# Fitting a minibinder to yeast ribosomal protein eL6A

How does a small helical protein grip a surface crowded with positive charge? This site on the large ribosomal subunit protein eL6A of Saccharomyces cerevisiae mixes flexible lysines and arginines with a few nonpolar residues, and a binder has to accommodate both.

The target sequence: SAQKAPKWYPSEDVAALKKTRKAARPQKLRASLVPGTVLILLAGRFRGKRVVYLKHLEDNTLLISGPFKVNGVPLRRVNARYVIATSTKVSVEGVNVEKFNVEYFAKEKLTKKEKKEANLFPEQQNKEIKAERVEDQKVVDKALIAEIKKTPLLKQYLSASFSLKNGDKPHMLKF

The starting minibinder, 74 residues long: GVEEEIDNLYSRLIVVALDFPPAQMGELRSIRRVLRRVLRRARREGNREGVEELLTARRIARRWVRELQRRLQQ

The two are predicted to dock like this:
């Protein structure tokens, strides 16, 4: 019957699931991705947010933004395994993303390493990197919002969050 | 003016989004206090576009306060 649920044995169920479960097939989602596709994020700080896919990076991550002024998601890299592509697309033809490569994001990581090694002036270098990120975000936001305004209700769609119920483990969700 | 205050809030929110450690809760509280003040001013001045931008910023800040609270409880 529809109301008969199995008795929960969480440790046994979790262990069995880990042993037999095959990994998700992210390659299929990646093959369907074109710049401008709206994605739903399945993991991380911005789990549940809809974002605009901008380009594929050399480290096999995806460059995305919400844009920030619409839903609070900045330019960032995400793992293709943790996104779902929607059928919604935004024109990104007028959005210059050439600057945002692997090296662009690596600057921030290097600054953290230099801090650990007691580098004398890491605070000022970090300020300059953050200021650059802020200005770049504003430029990209402006270009993306101009395209988003051309489609009725798209801003509202991007502002809405996708609800991920029953846990924080997106790899266990089915769509 | 109101436009400059909104631009400054926007910059501060972006910085929070780039570096999201628990220490940023104080900055978020400060942003929300300023945001409330600027929102009241924008409404008094009839700045409808400014009000819309500030309401969006408020929604973003509220979500991040919740997310940081969740992380601090782990």
């Amino acid at each position: 019957s529809a109301q008969k649920a199995p008795k929960w044995y969480p440790s046994e169920d979790v262990a069995a699931l880990k042993k037999t479960r095959k990994a998700a097939r992210p390659q299929k989602l990646r093959a369907s991705l074109v710049p401008g596709t709206v994605l739903i994020l399945l993991a991380g700080r911005f789990r549940g947010k809809r974002v605009v896919y901008l380009k594929h990076l050399e480290d096999n991550t995806l460059l995305i933004s919400g844009p920030f002024k619409v839903n609070g998601v900045p330019l960032r890299r995400v793992n293709a395994r943790y996104v779902i592509a929607t059928s919604t697309k935004v024109s990104v033809e007028g959005v210059n993303v050439e600057k945002f490569n692997v090296e662009y994001f690596a600057k921030e990581k290097l600054t953290k390493k230099e801090k650990k090694e007691a580098n004398l002036f890491p605070e000022q270098q970090n300020k300059e990197i953050k200021a650059e990120r802020v200005e770049d975000q504003k430029v990209v936001d402006k270009a993306l919002i101009a395209e988003i305004k051309k489609t009725p209700l798209l801003k509202q769609y991007l502002s809405a969050s996708f609800s991920l119920k029953n846990g924080d483990k997106p790899h266990m969700l089915k769509f | 003016g109101v436009e400059e205050e909104i631009d400054n809030l926007y910059s501060r929110l972006i910085v929070v989004a780039l570096d999201f450690p628990p220490a940023q809760m104080g900055e978020l509280r400060s942003i929300r206090r300023v945001l409330r003040r600027v929102l009241r001013r924008a409404r008094r001045e009839g700045n409808r576009e400014g009000v819309e931008e500030l309401l969006t910023a408020r929604r973003i800040a509220r979500r991040w306060v919740r997310e940081l609270q969740r992380r601090l409880q782990q």

Every structure and binding outcome here is computed, and none has been measured.

The binder presents helix 1, the loop after it, and helix 3. Both helices reach the target's Phe68, while the loop lies by the target's Arg45 and Lys130. All mutations are in the binder, and each mutant is compared with the template, meaning the best design so far.

## The helices around the target's Phe68 and Lys69

What does Ile60Thr do to the strength of the complex? Nothing notable is predicted, and the template stays. Isoleucine on helix 3 rests against the target's Asn71 and Gly72, which the smaller, more polar threonine only grazes. That contact seems to count for little in this template.

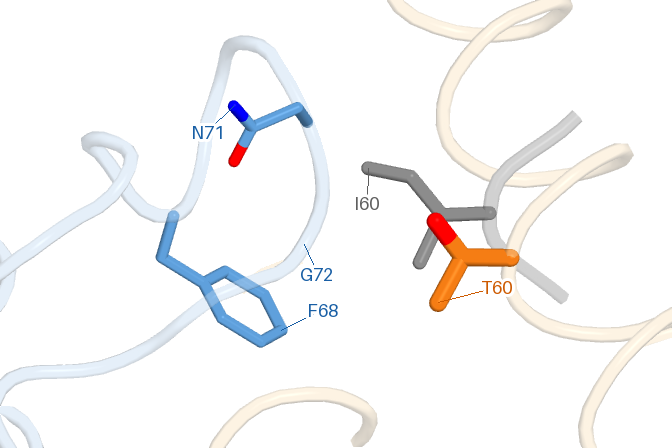
Ile60Thr, with the old side chain in gray, the new one in orange, and the target's Phe68, Asn71 and Gly72 in blue. The close-ups each come from a single predicted structure, whose polar contacts are dashed; the text follows the consensus of the predictions, so the two can differ.

Does the mutant carrying Tyr10Met and Leu13Trp show enhanced affinity over the template? No, predicted affinity is diminished. On helix 1, methionine keeps tyrosine's contacts with the target's Phe68 and Lys69, but loses Lys138 and the hydrogen bond to Asp141. Tryptophan meets Phe68 just as leucine does. Either the lost contacts or the added bulk could be responsible.

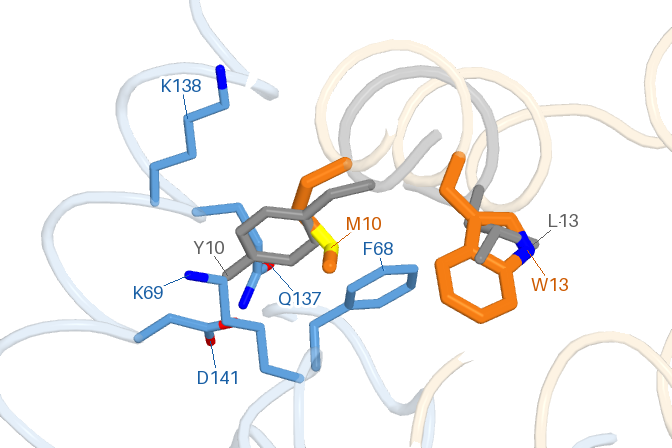
Tyr10Met and Leu13Trp beside the target's Phe68, Lys69, Lys138 and Asp141.

Would the Thr56Phe mutant bind less well than the template? No, it is predicted to bind better, and it becomes the template. Threonine on helix 3 hardly reaches the target's Lys69 and Val70, whereas phenylalanine lies against both and against Asn71. The ring plausibly buries more surface, even though the binder's Ile60 lets go of the target's Asn71 and Gly72.

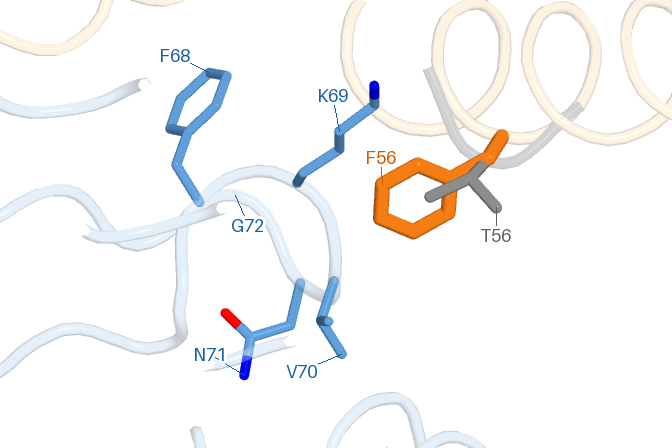
Thr56Phe with the target's Lys69, Val70 and Asn71.

Suppose we introduce Tyr10Glu: what happens to binding? Predicted binding decreases, so tyrosine stays. Glutamate forms a salt bridge with the target's Lys69 and touches Lys138, but it gives up Phe68 and sits near the negative Asp141. Even on a basic surface, a new salt bridge apparently need not repay lost aromatic packing and a local repulsion.

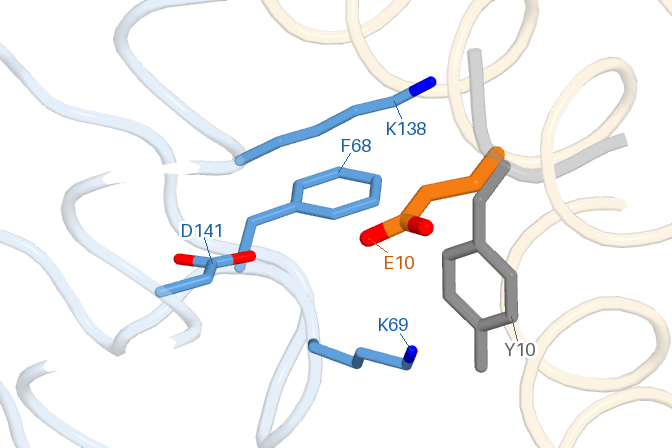
Tyr10Glu among the target's Phe68, Lys69, Lys138 and Asp141.

## The loop and the face of helix 3

What do Asp19Gln and Glu53Tyr together do to the complex? They weaken it in the model, and neither is kept. In the loop, glutamine still touches the target's Lys130 but cannot make aspartate's salt bridge. On helix 3, tyrosine lies against the target's Lys69, which glutamate only brushes. Removing two negative charges near lysines is a likely cost, though we cannot divide it between them.

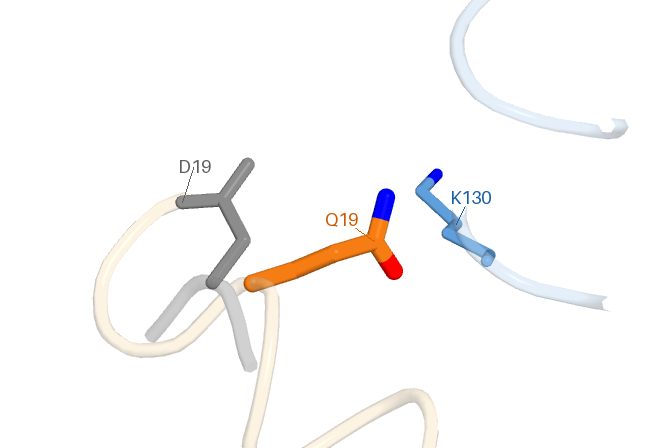
Asp19Gln next to the target's Lys130.

Does Phe56Arg enhance affinity over the template? No, computed affinity is diminished. Arginine keeps the contact with the target's Val70 and hydrogen-bonds to the backbone of Lys69, but the ring's packing against Lys69 and Asn71 is gone. It also brings a positive charge near the target's Lys155, which may add to the cost in this pose.

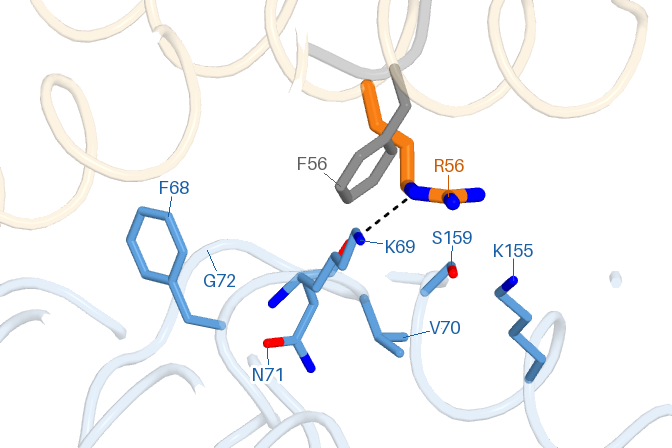
Phe56Arg with the target's Lys69, Val70, Asn71 and Lys155.

Would a mutant with Phe20Ile and Phe56Lys bind less well? No, it is expected to bind about as well, and the template stays. Position 20 leaves the target's Arg45 and only skims Glu108 and Lys130. Lysine at 56 loses the ring's contacts and sits near the target's Lys155.

The pose shifts, however, pairing the binder's Asp19 with the target's Arg45 and setting the binder's Ile60 against the target's Phe68 and Gly72. These gains may offset the losses, so a positive charge at 56 does not settle the outcome alone.

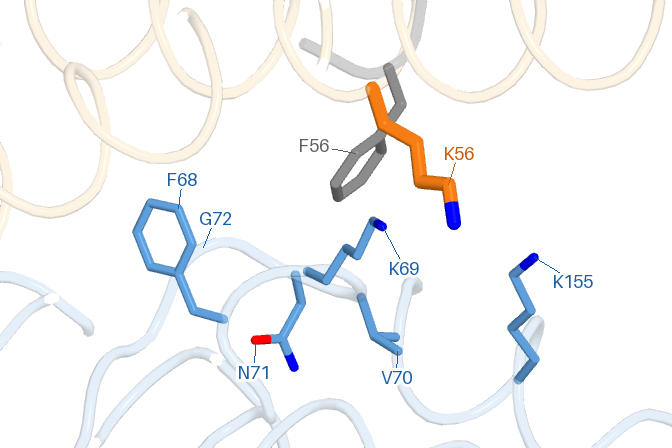
Phe56Lys with the target's Lys69, Val70, Asn71 and Lys155.

If we introduce Phe56Thr and Trp64Phe, what happens to binding? Predicted binding increases, and this mutant becomes the template. Threonine again makes only glancing contact with the target's Lys69 and Val70, while the binder's Ile60 regains the target's Asn71 and Gly72. At 64, the smaller ring meets the target's Phe68 as tryptophan does.

Notice that position 56 is back where it began, so Trp64Phe alone separates this mutant from the start and accounts for its advantage over that design. The contacts do not explain why.

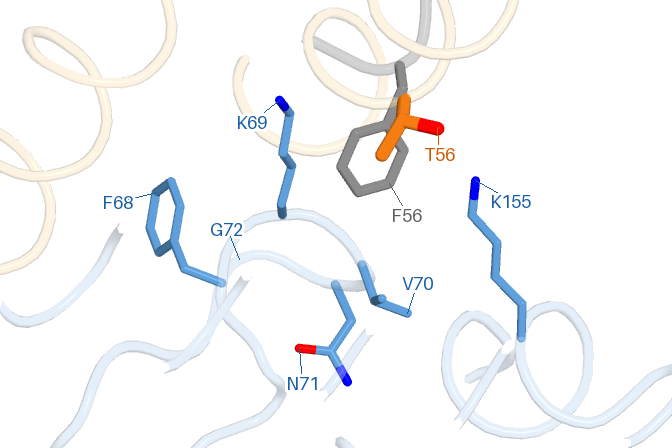
Phe56Thr beside the target's Lys69, Val70, Asn71 and Gly72.

What does Phe64Glu do to the strength of the complex? It strengthens it slightly in the prediction, and is carried forward. Position 64 trades its contact with the target's Phe68 for a salt bridge with Arg45. Meanwhile the binder's Phe20 moves off that arginine and onto the target's Glu108 and Ile129. Both the charge pair and the reseated loop may contribute.

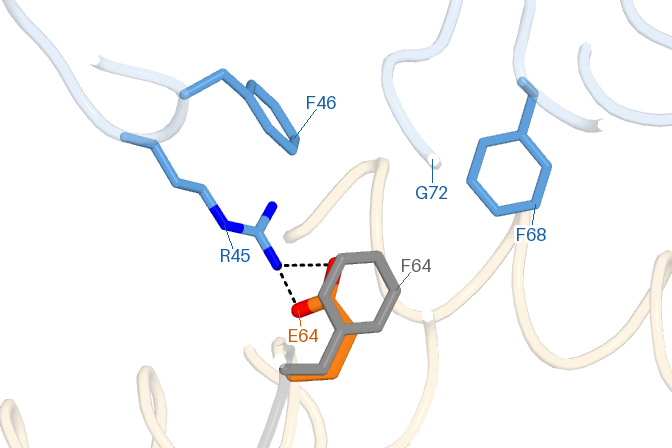
Phe64Glu with the target's Arg45, Phe46, Phe68 and Gly72.

Does the Thr56Arg mutant show enhanced affinity over this template? No, modelled affinity is diminished. Where threonine scarcely touches the target, arginine reaches its Val70 and Lys155 and hydrogen-bonds to its Ser159. Yet that puts like charges together, and the binder's Val15, Leu18 and Phe20 each lose a contact. These costs seem to outweigh the longer reach.

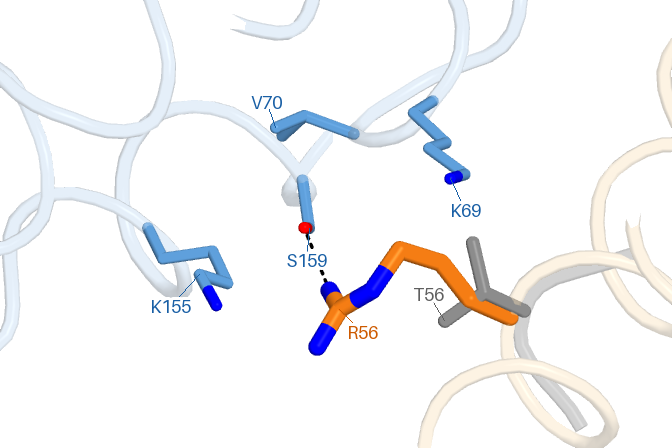
Thr56Arg among the target's Lys69, Val70, Lys155 and Ser159.

## Where helix 1 runs into the loop

Would the Ile14Asn mutant bind less well than the template? No, about as well by prediction, and isoleucine stays. Asparagine sits against the same target residues, Phe68, Val134 and Gln137. The two side chains are broadly similar in size, so filling this partly polar space may matter more than being hydrophobic.

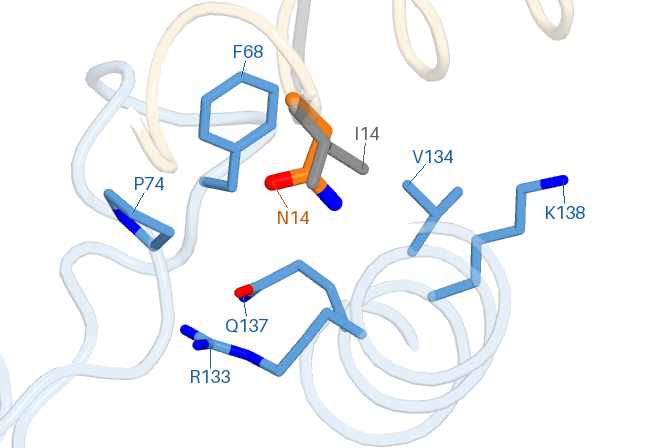
Ile14Asn with the target's Phe68, Val134 and Gln137.

Suppose we make Pro21Gly: what happens to binding? Predicted binding stays put, as does the template. Proline only brushes the target's Lys130, and glycine makes no lasting contact. Some contacts change elsewhere, but the interface does not appear to depend on proline's rigidity.

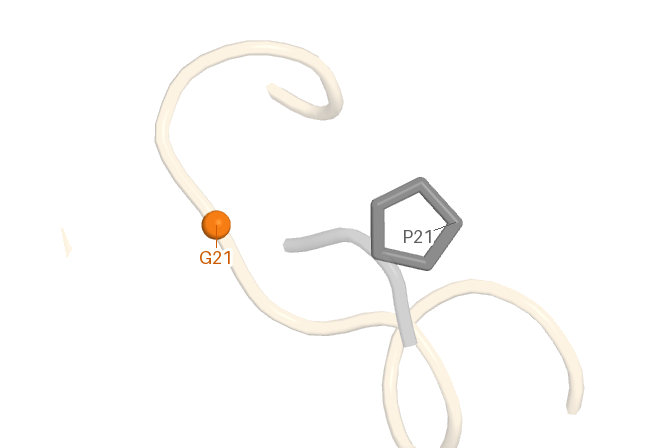
Pro21Gly, with the old binder laid onto the new pose and no target residue near enough to draw.

What do Ala17Trp and Phe20Gly do to the complex? They probably weaken it, though the prediction is uncertain, and neither is kept. Tryptophan touches the target's Arg45, Phe46, Pro74 and Arg76, but loses alanine's contact with Phe68 and its backbone hydrogen bond to Arg45. Glycine gives up all of phenylalanine's hold on the target's Glu108, Asn126, Ile129 and Lys130. Either change could be the costly one.

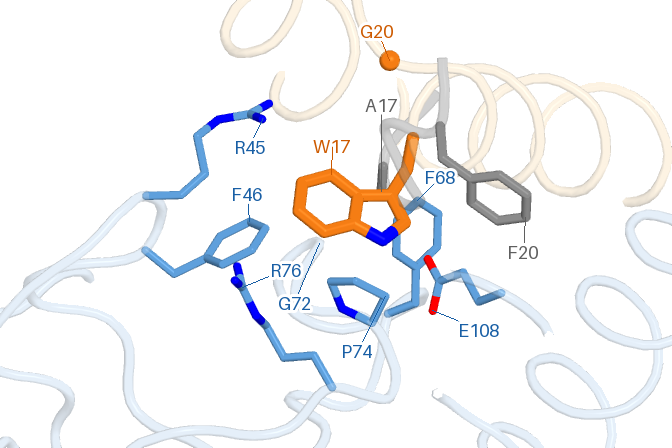
Ala17Trp and Phe20Gly with the target's Arg45, Phe46, Phe68, Pro74, Arg76 and Glu108.

Does Pro21His enhance affinity? No, predicted affinity is comparable, and proline remains. Its light touch on the target's Lys130 disappears, and histidine finds no steady partner. With both glycine and histidine tolerated, position 21 seems to lie outside the working interface.

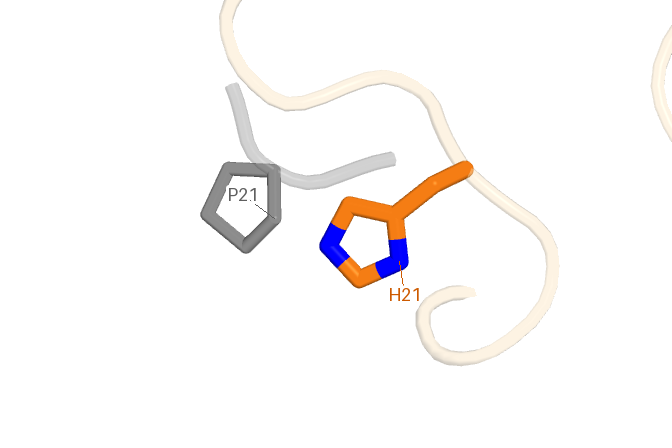
Pro21His, with the old binder overlaid on the new pose and no target residue close enough to show.

Would the Phe20Glu mutant bind less well than the template? Yes, less well in the model. Glutamate makes salt bridges with the target's Arg45 and Arg76, but abandons the patch formed by Glu108, Asn126, Ile129 and Lys130, along with a backbone hydrogen bond to Lys130. The ring's fit there appears to be worth more than the charge pairs. The earlier tolerance of isoleucine belongs to a double mutant, made from a template whose ring does not occupy this patch.

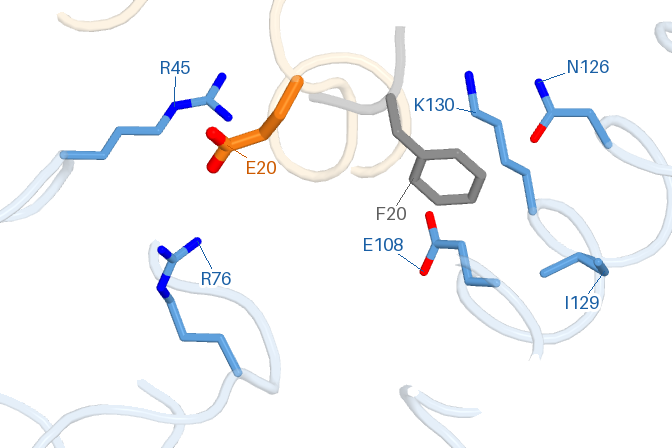
Phe20Glu with the target's Arg45, Arg76, Glu108, Asn126, Ile129 and Lys130.

## The middle of helix 3

If we introduce Ile60Ser, what happens to binding? Predicted binding decreases, and isoleucine stays. Here it rests on the target's Phe68, Asn71 and Gly72, whereas serine just grazes Gly72. The contrast with threonine may arise because serine is smaller still, or because isoleucine in this template also has Phe68 to lose.

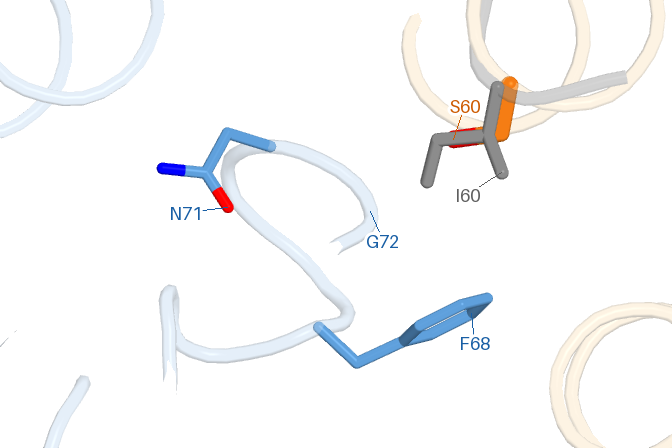
Ile60Ser beside the target's Phe68, Asn71 and Gly72.

## The interface as a whole

The best design overall is the template produced by Phe64Glu: GVEEEIDNLYSRLIVVALDFPPAQMGELRSIRRVLRRVLRRARREGNREGVEELLTARRIARREVRELQRRLQQ

Its only net mutation is Trp64Glu, yet it is predicted to bind far better than the start, with a confidently modelled interface.

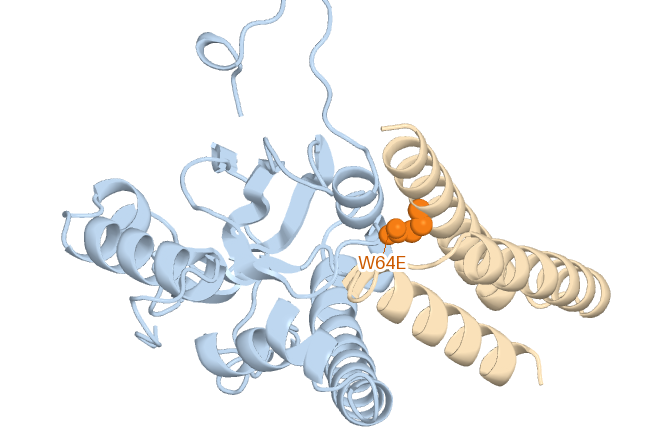
The whole final complex, with the target in pale blue, the binder in pale orange, and the side chain changed by Trp64Glu as orange spheres.

So what does this target want from a binder? The predictions favor nonpolar packing around the target's Phe68, supplied by the binder's Tyr10, Leu13, Ile14, Ala17 and Ile60, and a ring at binder position 20 to cover the patch by the target's Ile129. Position 14 also accepts asparagine, and position 21 tolerates both replacements tried.

Around that center, they favor acids placed opposite basic residues. The binder's Glu64 and Asp19 meet the target's Arg45, while its Asp7, Glu52 and Glu53 meet the target's Lys138, Lys155 and Lys69, respectively. At 64, glutamate is slightly preferred to phenylalanine, and both to tryptophan. At 56, threonine suffices, and phenylalanine helps alongside Trp64 but is untested with Glu64.

The predictions disfavor arginine at 56, serine at 60, and replacing the acids at 19 and 53 together, and probably also a bulky 17 combined with glycine at 20. Despite the target's positive charge, they favor keeping the aromatic rings at 10 and 20 over exchanging either for glutamate.